# Shaping a minibinder against a LysR family regulator

The surface this binder covers belongs to a LysR family transcriptional regulator from Pseudomonadota. It spans a helix near the N-terminus, a short loop with its flanking helices, and an acidic stretch of helix near the C-terminus. The 93-residue minibinder meets it mainly with its third and fourth helices.

Target sequence: MDASAPLTAVVAFVHVAEHASFTRAADALGVSTSALSQSVRALEARMGVRLLQRTTRRVGLTEHGARFLLRVRGGLDQIDQAFAELDSARSVPA

Starting binder: MTREELRRRLADPELSERALRLAREAERRAREEGRSPEEQLLVAQRALLEAFGIEDDQLRLEFASVYYRFARRGGVEAALEAVREEFERPRRQ

Structure prediction before any mutation:
Amino acid sequence: MDASAPLTAVVAFVHVAEHASFTRAADALGVSTSALSQSVRALEARMGVRLLQRTTRRVGLTEHGARFLLRVRGGLDQIDQAFAELDSARSVPA
Amino acid sequence: MTREELRRRLADPELSERALRLAREAERRAREEGRSPEEQLLVAQRALLEAFGIEDDQLRLEFASVYYRFARRGGVEAALEAVREEFERPRRQ
Repeated sequence: MDASAPLTAVVAFVHVAEHASFTRAADALGVSTSALSQSVRALEARMGVRLLQRTTRRVGLTEHGARFLLRVRGGLDQIDQAFAELDSARSVPA
Repeated sequence: MTREELRRRLADPELSERALRLAREAERRAREEGRSPEEQLLVAQRALLEAFGIEDDQLRLEFASVYYRFARRGGVEAALEAVREEFERPRRQ
């Protein structure tokens, strides 16, 4: 069991969700669509929930997927905000 | 390619310098085409993968995971440094 796989799979999920397409997300990440799909499916299996809803041609989010994406993006934004606040604290006084 | 071989390539200063140049060029071209800052970083990531010769999908995904986390804050150069550091440590889990 690869304990580091969850974060890698989370990033894969984020890109698939944002592009609404395995093909475009795979192209952006520089991986095959097969590897990307397997990574997201492994995440879903590990968590016991479906995050993506696949129809014949479209990739959408389940309710769980939409909430998860929002939480992940929010978390990354909060980390970025925390660093930006430290950078402002280091600004040269005028 | 193995994780160990990738680690050696990431540590190679000549290869890293070339890879960074190609990534910065890809980023610049994307900017000139009007692509978003996020897309600029992603095309730069692909240029890095190609320059380092990373063909293994699992290694590419691992590279991308680290790159994505650090490129948002520090750009391509900081992200490459972060990737190098992550691959220098043995990952035993």

Every structure here, and every verdict that binding rises, falls or holds, is computed rather than measured. Each variant is made from, and compared with, the best design so far, called the baseline. All swaps are in the binder.

## 1. D57R and E62K

Is the target predicted to be held more firmly with D57R and E62K?

No, less firmly. In the baseline, the binder's D57 hydrogen-bonds to the side chain and backbone of target S32 and rests against A35, while binder E62 only grazes target T8. The variant cannot be placed reliably on the target. Arginine probably cannot mimic the short, hydrogen-bond-accepting aspartate, although either charge reversal could be responsible.

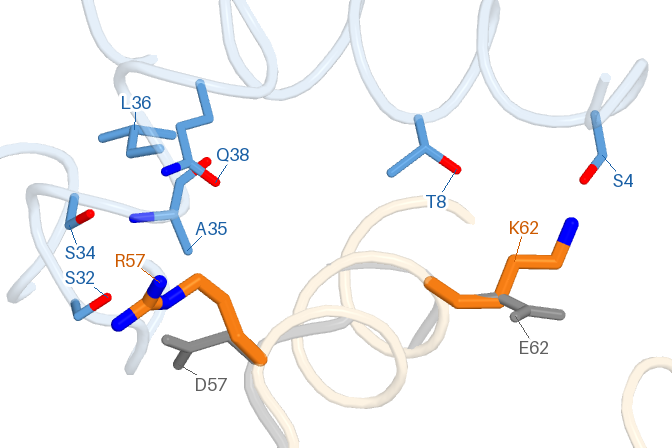
D57R and E62K laid onto the baseline pose near target T8, S32 and A35, with old side chains gray, new ones orange and target residues blue. Each close-up shows one of several predicted models, with close polar atoms joined by dashes; the text goes by what most predictions agree on, which may be fewer bonds.

## 2. L42E

Does the L42E variant have better predicted binding than the baseline?

Yes, it improves. Position 42, on helix 3, trades contact with target H15 for contact with A28. The binder's Y68 shifts from target V11 and L76 toward L29 and hydrogen-bonds to the A28 backbone, while binder S65 lets go of target T8. Glutamate forms no salt bridge, so the benefit may lie in this reseating. E42 joins the baseline.

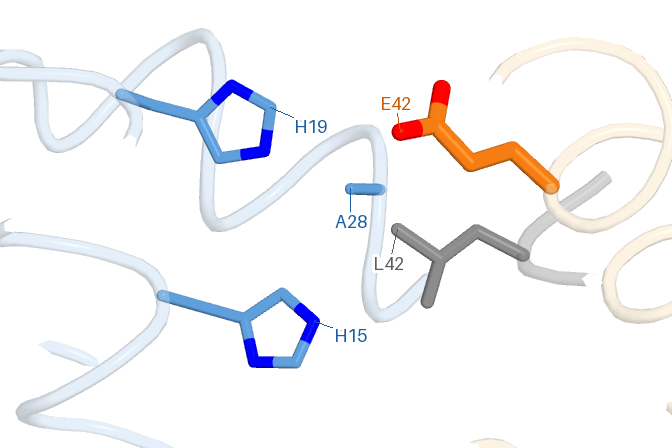
L42E beside target H15, H19 and A28.

## 3. R60L

Is the R60L variant expected to keep, gain or lose binding?

It is likely to lose a great deal. The binder's R60 reaches from helix 4 to the target's loop, hydrogen-bonding to the G30 backbone and lying against V31. Leucine is shorter and has no side-chain donor, and no dependable pose emerges. This suggests that the loop needs a polar partner here.

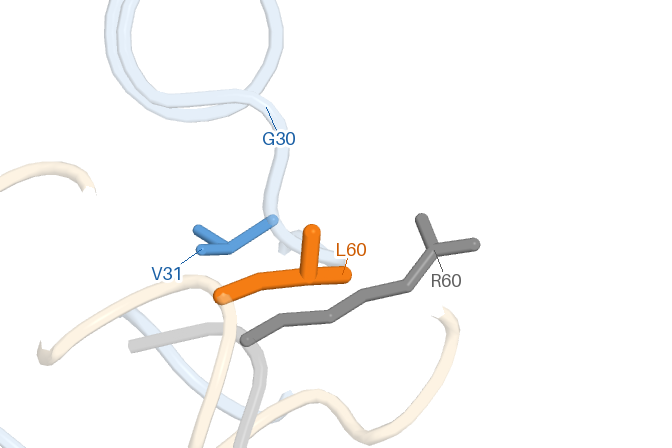
R60L beside target G30 and V31.

## 4. L61D and Y68F

Up, down or flat: predicted binding after L61D and Y68F?

Sharply down, with no trustworthy pose. In the baseline, binder L61 sits against target V31, and binder Y68 touches target H15 and L29 while hydrogen-bonding to the A28 backbone. Aspartate brings a charge to a hydrophobic contact, and phenylalanine removes a hydroxyl. Either could be costly.

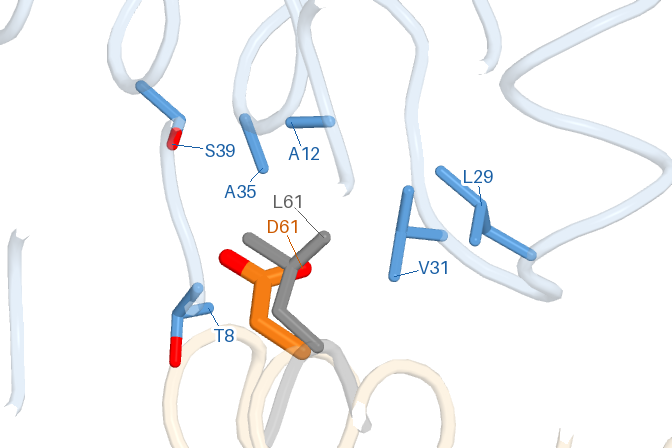
L61D laid onto the baseline pose near target T8, L29 and V31.

## 5. E42F, Q45Y and Y67F

What do E42F, Q45Y and Y67F do to modelled binding?

They impair it. On the binder, F42 gives up the contact with target A28, and Y68 loses target H15 and L29. Binder Y45 keeps glutamine's hydrogen bond to the target's L29 backbone and adds packing there, while position 67 has no lasting contact either way. The lost packing plausibly outweighs the gain, but no single swap can be blamed.

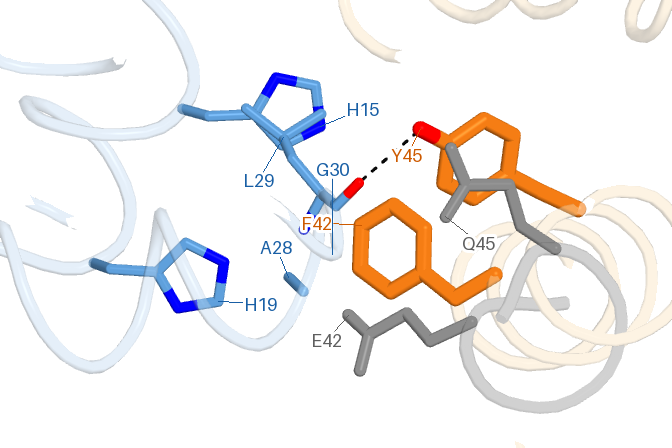
Q45Y and E42F near target H15, A28 and L29.

## 6. S65E

Is the target predicted to be bound more firmly after S65E?

No, less firmly. The binder's S65 touches target V11, and glutamate extends that contact to L7 and T8. Touching more does not help here, probably because a carboxylate is costly to shield from water on a largely nonpolar patch with no positive partner.

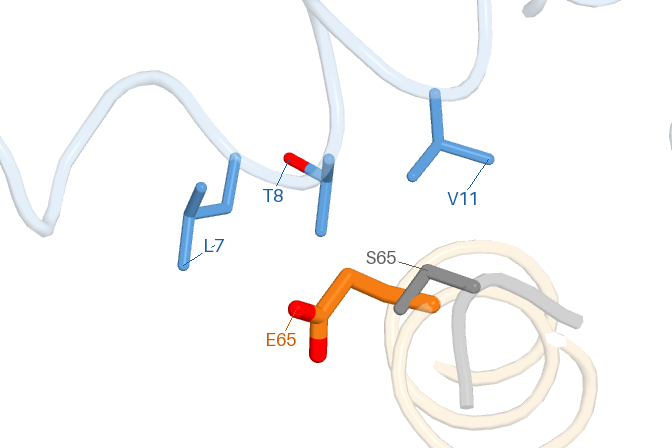
S65E beside target L7, T8 and V11.

## 7. R60Q and R92K

Does predicted binding improve with R60Q and R92K?

No, it declines steeply, and the pose becomes uncertain. Binder R92 lies in a loop with no persistent target contact, so suspicion falls on position 60. Glutamine can donate hydrogen bonds, but it may lack the reach or charge with which arginine engages the target's G30 backbone.

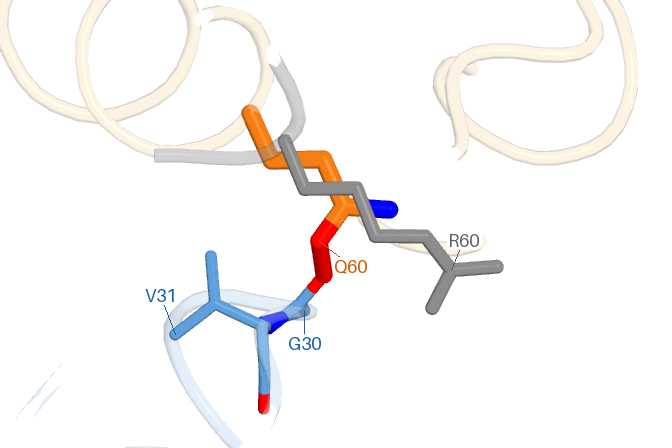
R60Q beside target G30 and V31.

## 8. R60Y and E62N

Should we expect R60Y and E62N to keep, gain or lose binding?

A large loss is likely, and no convincing placement is found. Binder E62 only brushes target T8, which makes R60Y the likelier cause. A rigid ring with a hydroxyl seems a poor substitute for flexible arginine at target G30 and V31.

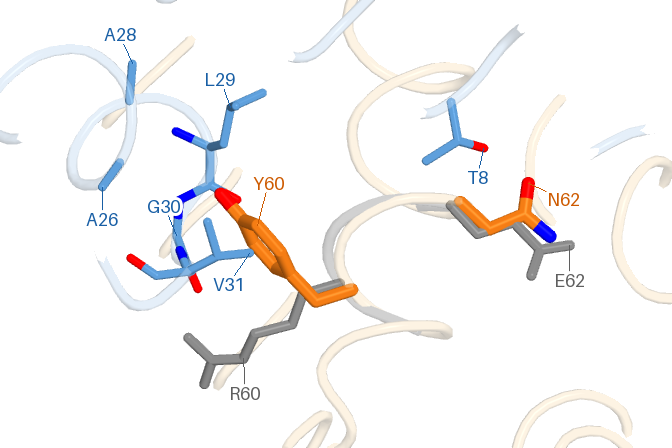
R60Y and E62N laid onto the baseline pose near target T8, G30 and V31.

## 9. Q45D, L49M and E62K

With Q45D, L49M and E62K, is computed binding up, down or flat?

Down, without a reliable pose. The binder's Q45 hydrogen-bonds to the backbone of target L29, whereas L49 only skims target L29 and G30, and E62 skims T8. Aspartate is shorter than glutamine and cannot donate to a backbone carbonyl, which could explain the drop. The other swaps may contribute.

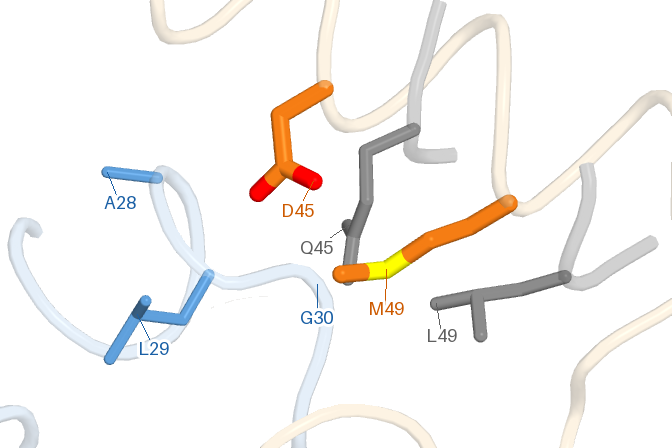
Q45D and L49M near target A28, L29 and G30.

## 10. Q45Y

What does Q45Y alone do to predicted binding?

It leaves it about unchanged. Tyrosine preserves the hydrogen bond to the target's L29 backbone and adds packing on that residue, and binder S65 regains target T8. The position apparently accepts another hydrogen-bond donor, which suggests that variant 5 suffered from its other swaps. The baseline keeps Q45.

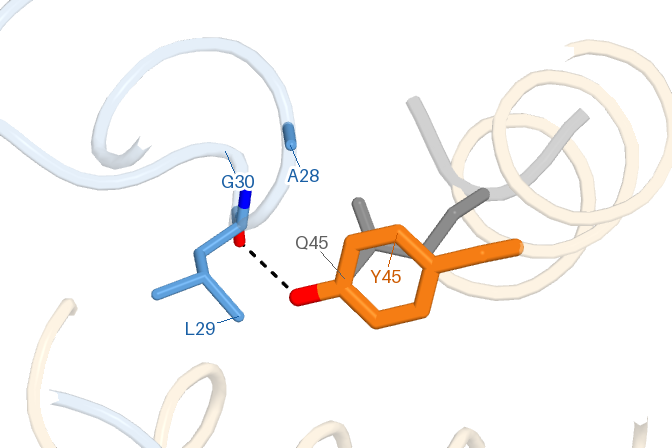
Q45Y beside target A28, L29 and G30.

## 11. R46H and A78R

Do R46H and A78R leave the target more firmly bound in the model?

Yes, more firmly. Binder H46 keeps arginine's hydrogen bond to the backbone of target D27 but loses the salt bridge to its side chain. On helix 5, where alanine made no regular contact, binder R78 forms a salt bridge with target D87. Binder S65 also recovers target T8. Credit cannot be divided, but the D27 bridge appears dispensable. Both swaps carry forward.

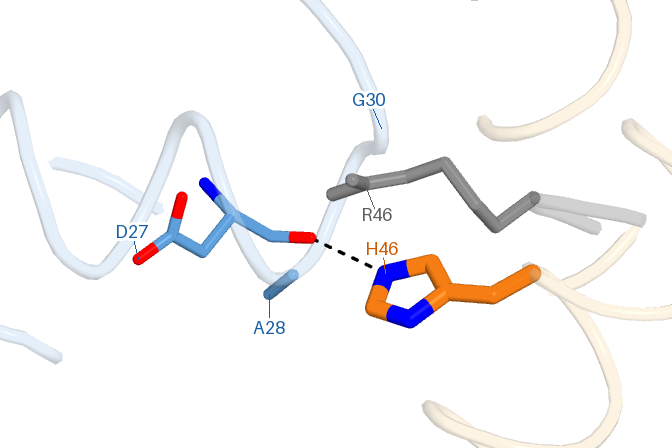
R46H beside target D27, A28 and G30.

## 12. R24A and A64S

Compared with the baseline, do R24A and A64S improve predicted binding?

No, it is on a par. Binder S64 packs against target L29 as alanine does and adds a hydrogen bond to its backbone, but binder R60 slips off target V31. These changes may offset each other. Position 24 makes no sustained contact before or after. Neither swap is kept.

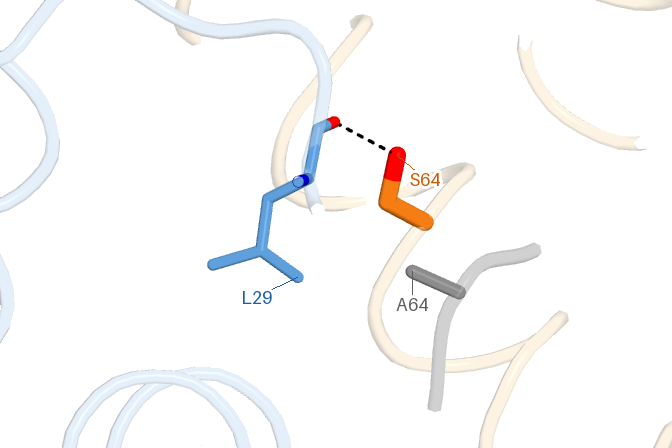
A64S beside target L29.

## 13. L48M, A64S and A82G

Is a variant with L48M, A64S and A82G expected to keep, gain or lose binding?

It is likely to gain. Binder S64 again bonds to the target's L29 backbone, while positions 48 and 82 make no stable contact. The binder's Q45 and H46 gain hydrogen bonds to the target's A28 backbone as Y68 loses its own. Binder L61 picks up target T8, and binder D57 and R60 release target V31.

Since A64S brought no gain in variant 12, the other swaps may help by adjusting how the helices sit. All three enter the baseline.

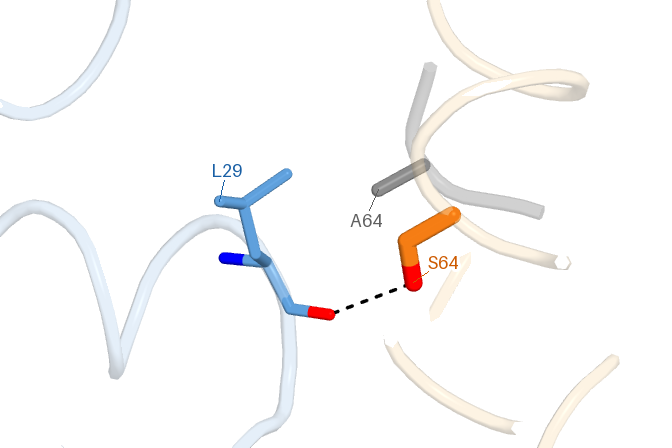
A64S next to target L29.

## 14. L41Q and V66A

Where does predicted binding go after L41Q and V66A: up, down or flat?

Up. Neither binder position holds a steady contact with the target before or after, so the contacts do not explain the gain. An effect on the binder's own packing is possible. Both swaps are kept.

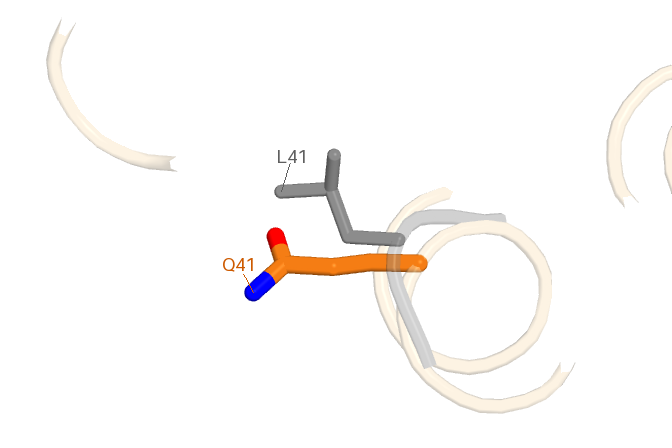
L41Q, with no target residue close enough to be drawn.

## 15. E42K and R69A

How do E42K and R69A affect modelled binding?

They impair it. Binder K42 stays against target A28 and adds a salt bridge to D27, while binder H46 and R73 gain packing on target G30 and D80, respectively. However, binder R69 lies along target L7 and V11, and alanine only grazes L7 and D80. Losing arginine's long hydrocarbon stem may cost more than the bridge returns, though neither swap is tested alone.

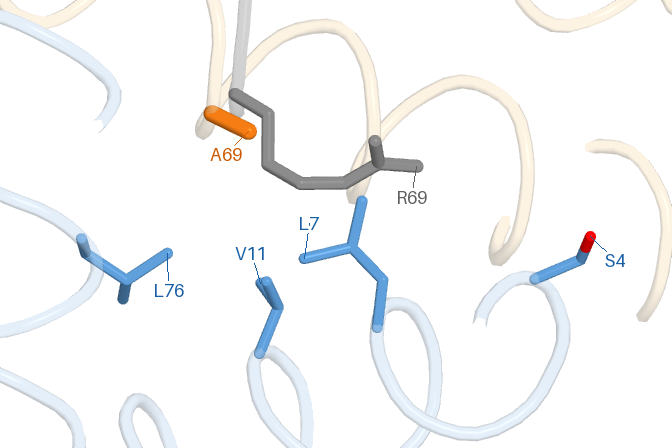
R69A near target L7, V11 and L76.

## 16. R60Q and R72A

Is the target predicted to be held more firmly with R60Q and R72A?

No, far less firmly, and no credible pose remains. R60Q replaces the arginine that bonds to the target's G30 backbone. R72A removes the side chain that packs against target L76 and D80 and forms salt bridges with D77 and D80. Since R60Q also features in the steep decline of variant 7, the separate cost of R72A is unknown.

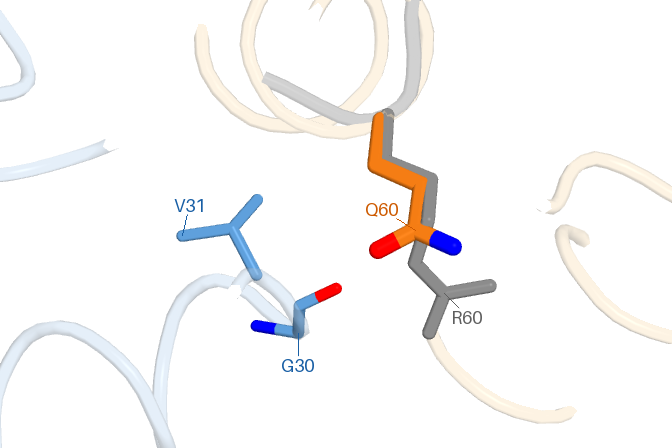
R60Q laid onto the baseline pose beside target G30 and V31.

## The resulting design

The best design overall is variant 14, carrying L41Q, L42E, R46H, L48M, A64S, V66A, A78R and A82G. Its predicted binding is far better than the start's, and its interface is modelled with confidence. The bridge from binder R78 to target D87 is not among its steady contacts, while binder E86 hydrogen-bonds to target S4.

Final sequence: MTREELRRRLADPELSERALRLAREAERRAREEGRSPEEQQEVAQHAMLEAFGIEDDQLRLEFSSAYYRFARRGGVERALEGVREEFERPRRQ

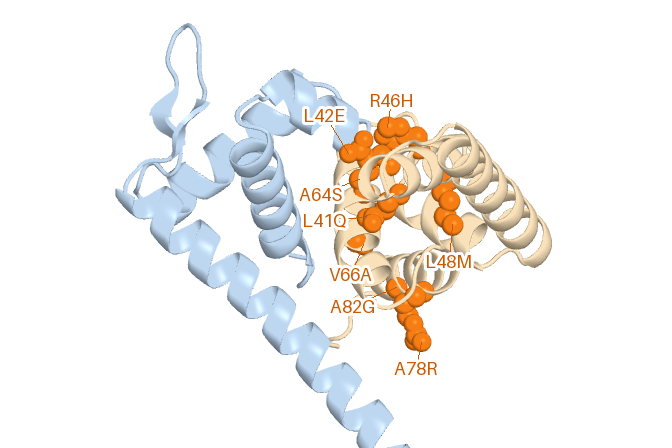
The whole final complex, target pale blue and binder pale orange, with side chains that differ from the start as orange spheres.

## What this target wants

The predictions favor hydrogen-bonding partners along the target's backbone from D27 to S32, supplied by binder Q45, H46, D57, R60 and S64. Arginine at 60 has the strongest support, since every variant replacing it fares far worse. Position 45 tolerates tyrosine, and position 46 can do without a salt bridge. Nearby, glutamate is preferred to leucine at 42.

Over the target's L7, T8, V11, H15 and V31, the models favor nonpolar packing from binder L61, a small S65, an aromatic Y68 and the stem of R69. The acidic patch at target D77 and D80 is met by binder R72 and R73, with R73 also covering target F83. Most of these preferences rest on modelled contacts and combined swaps, so they are less certain.

The predictions argue against replacing R60 or putting glutamate at 65 and, more tentatively, against aspartate at 45 or 61, a positive charge at 57, or trimming R69. Extra contacts alone do not guarantee better predicted binding, and swaps outside the interface can improve it.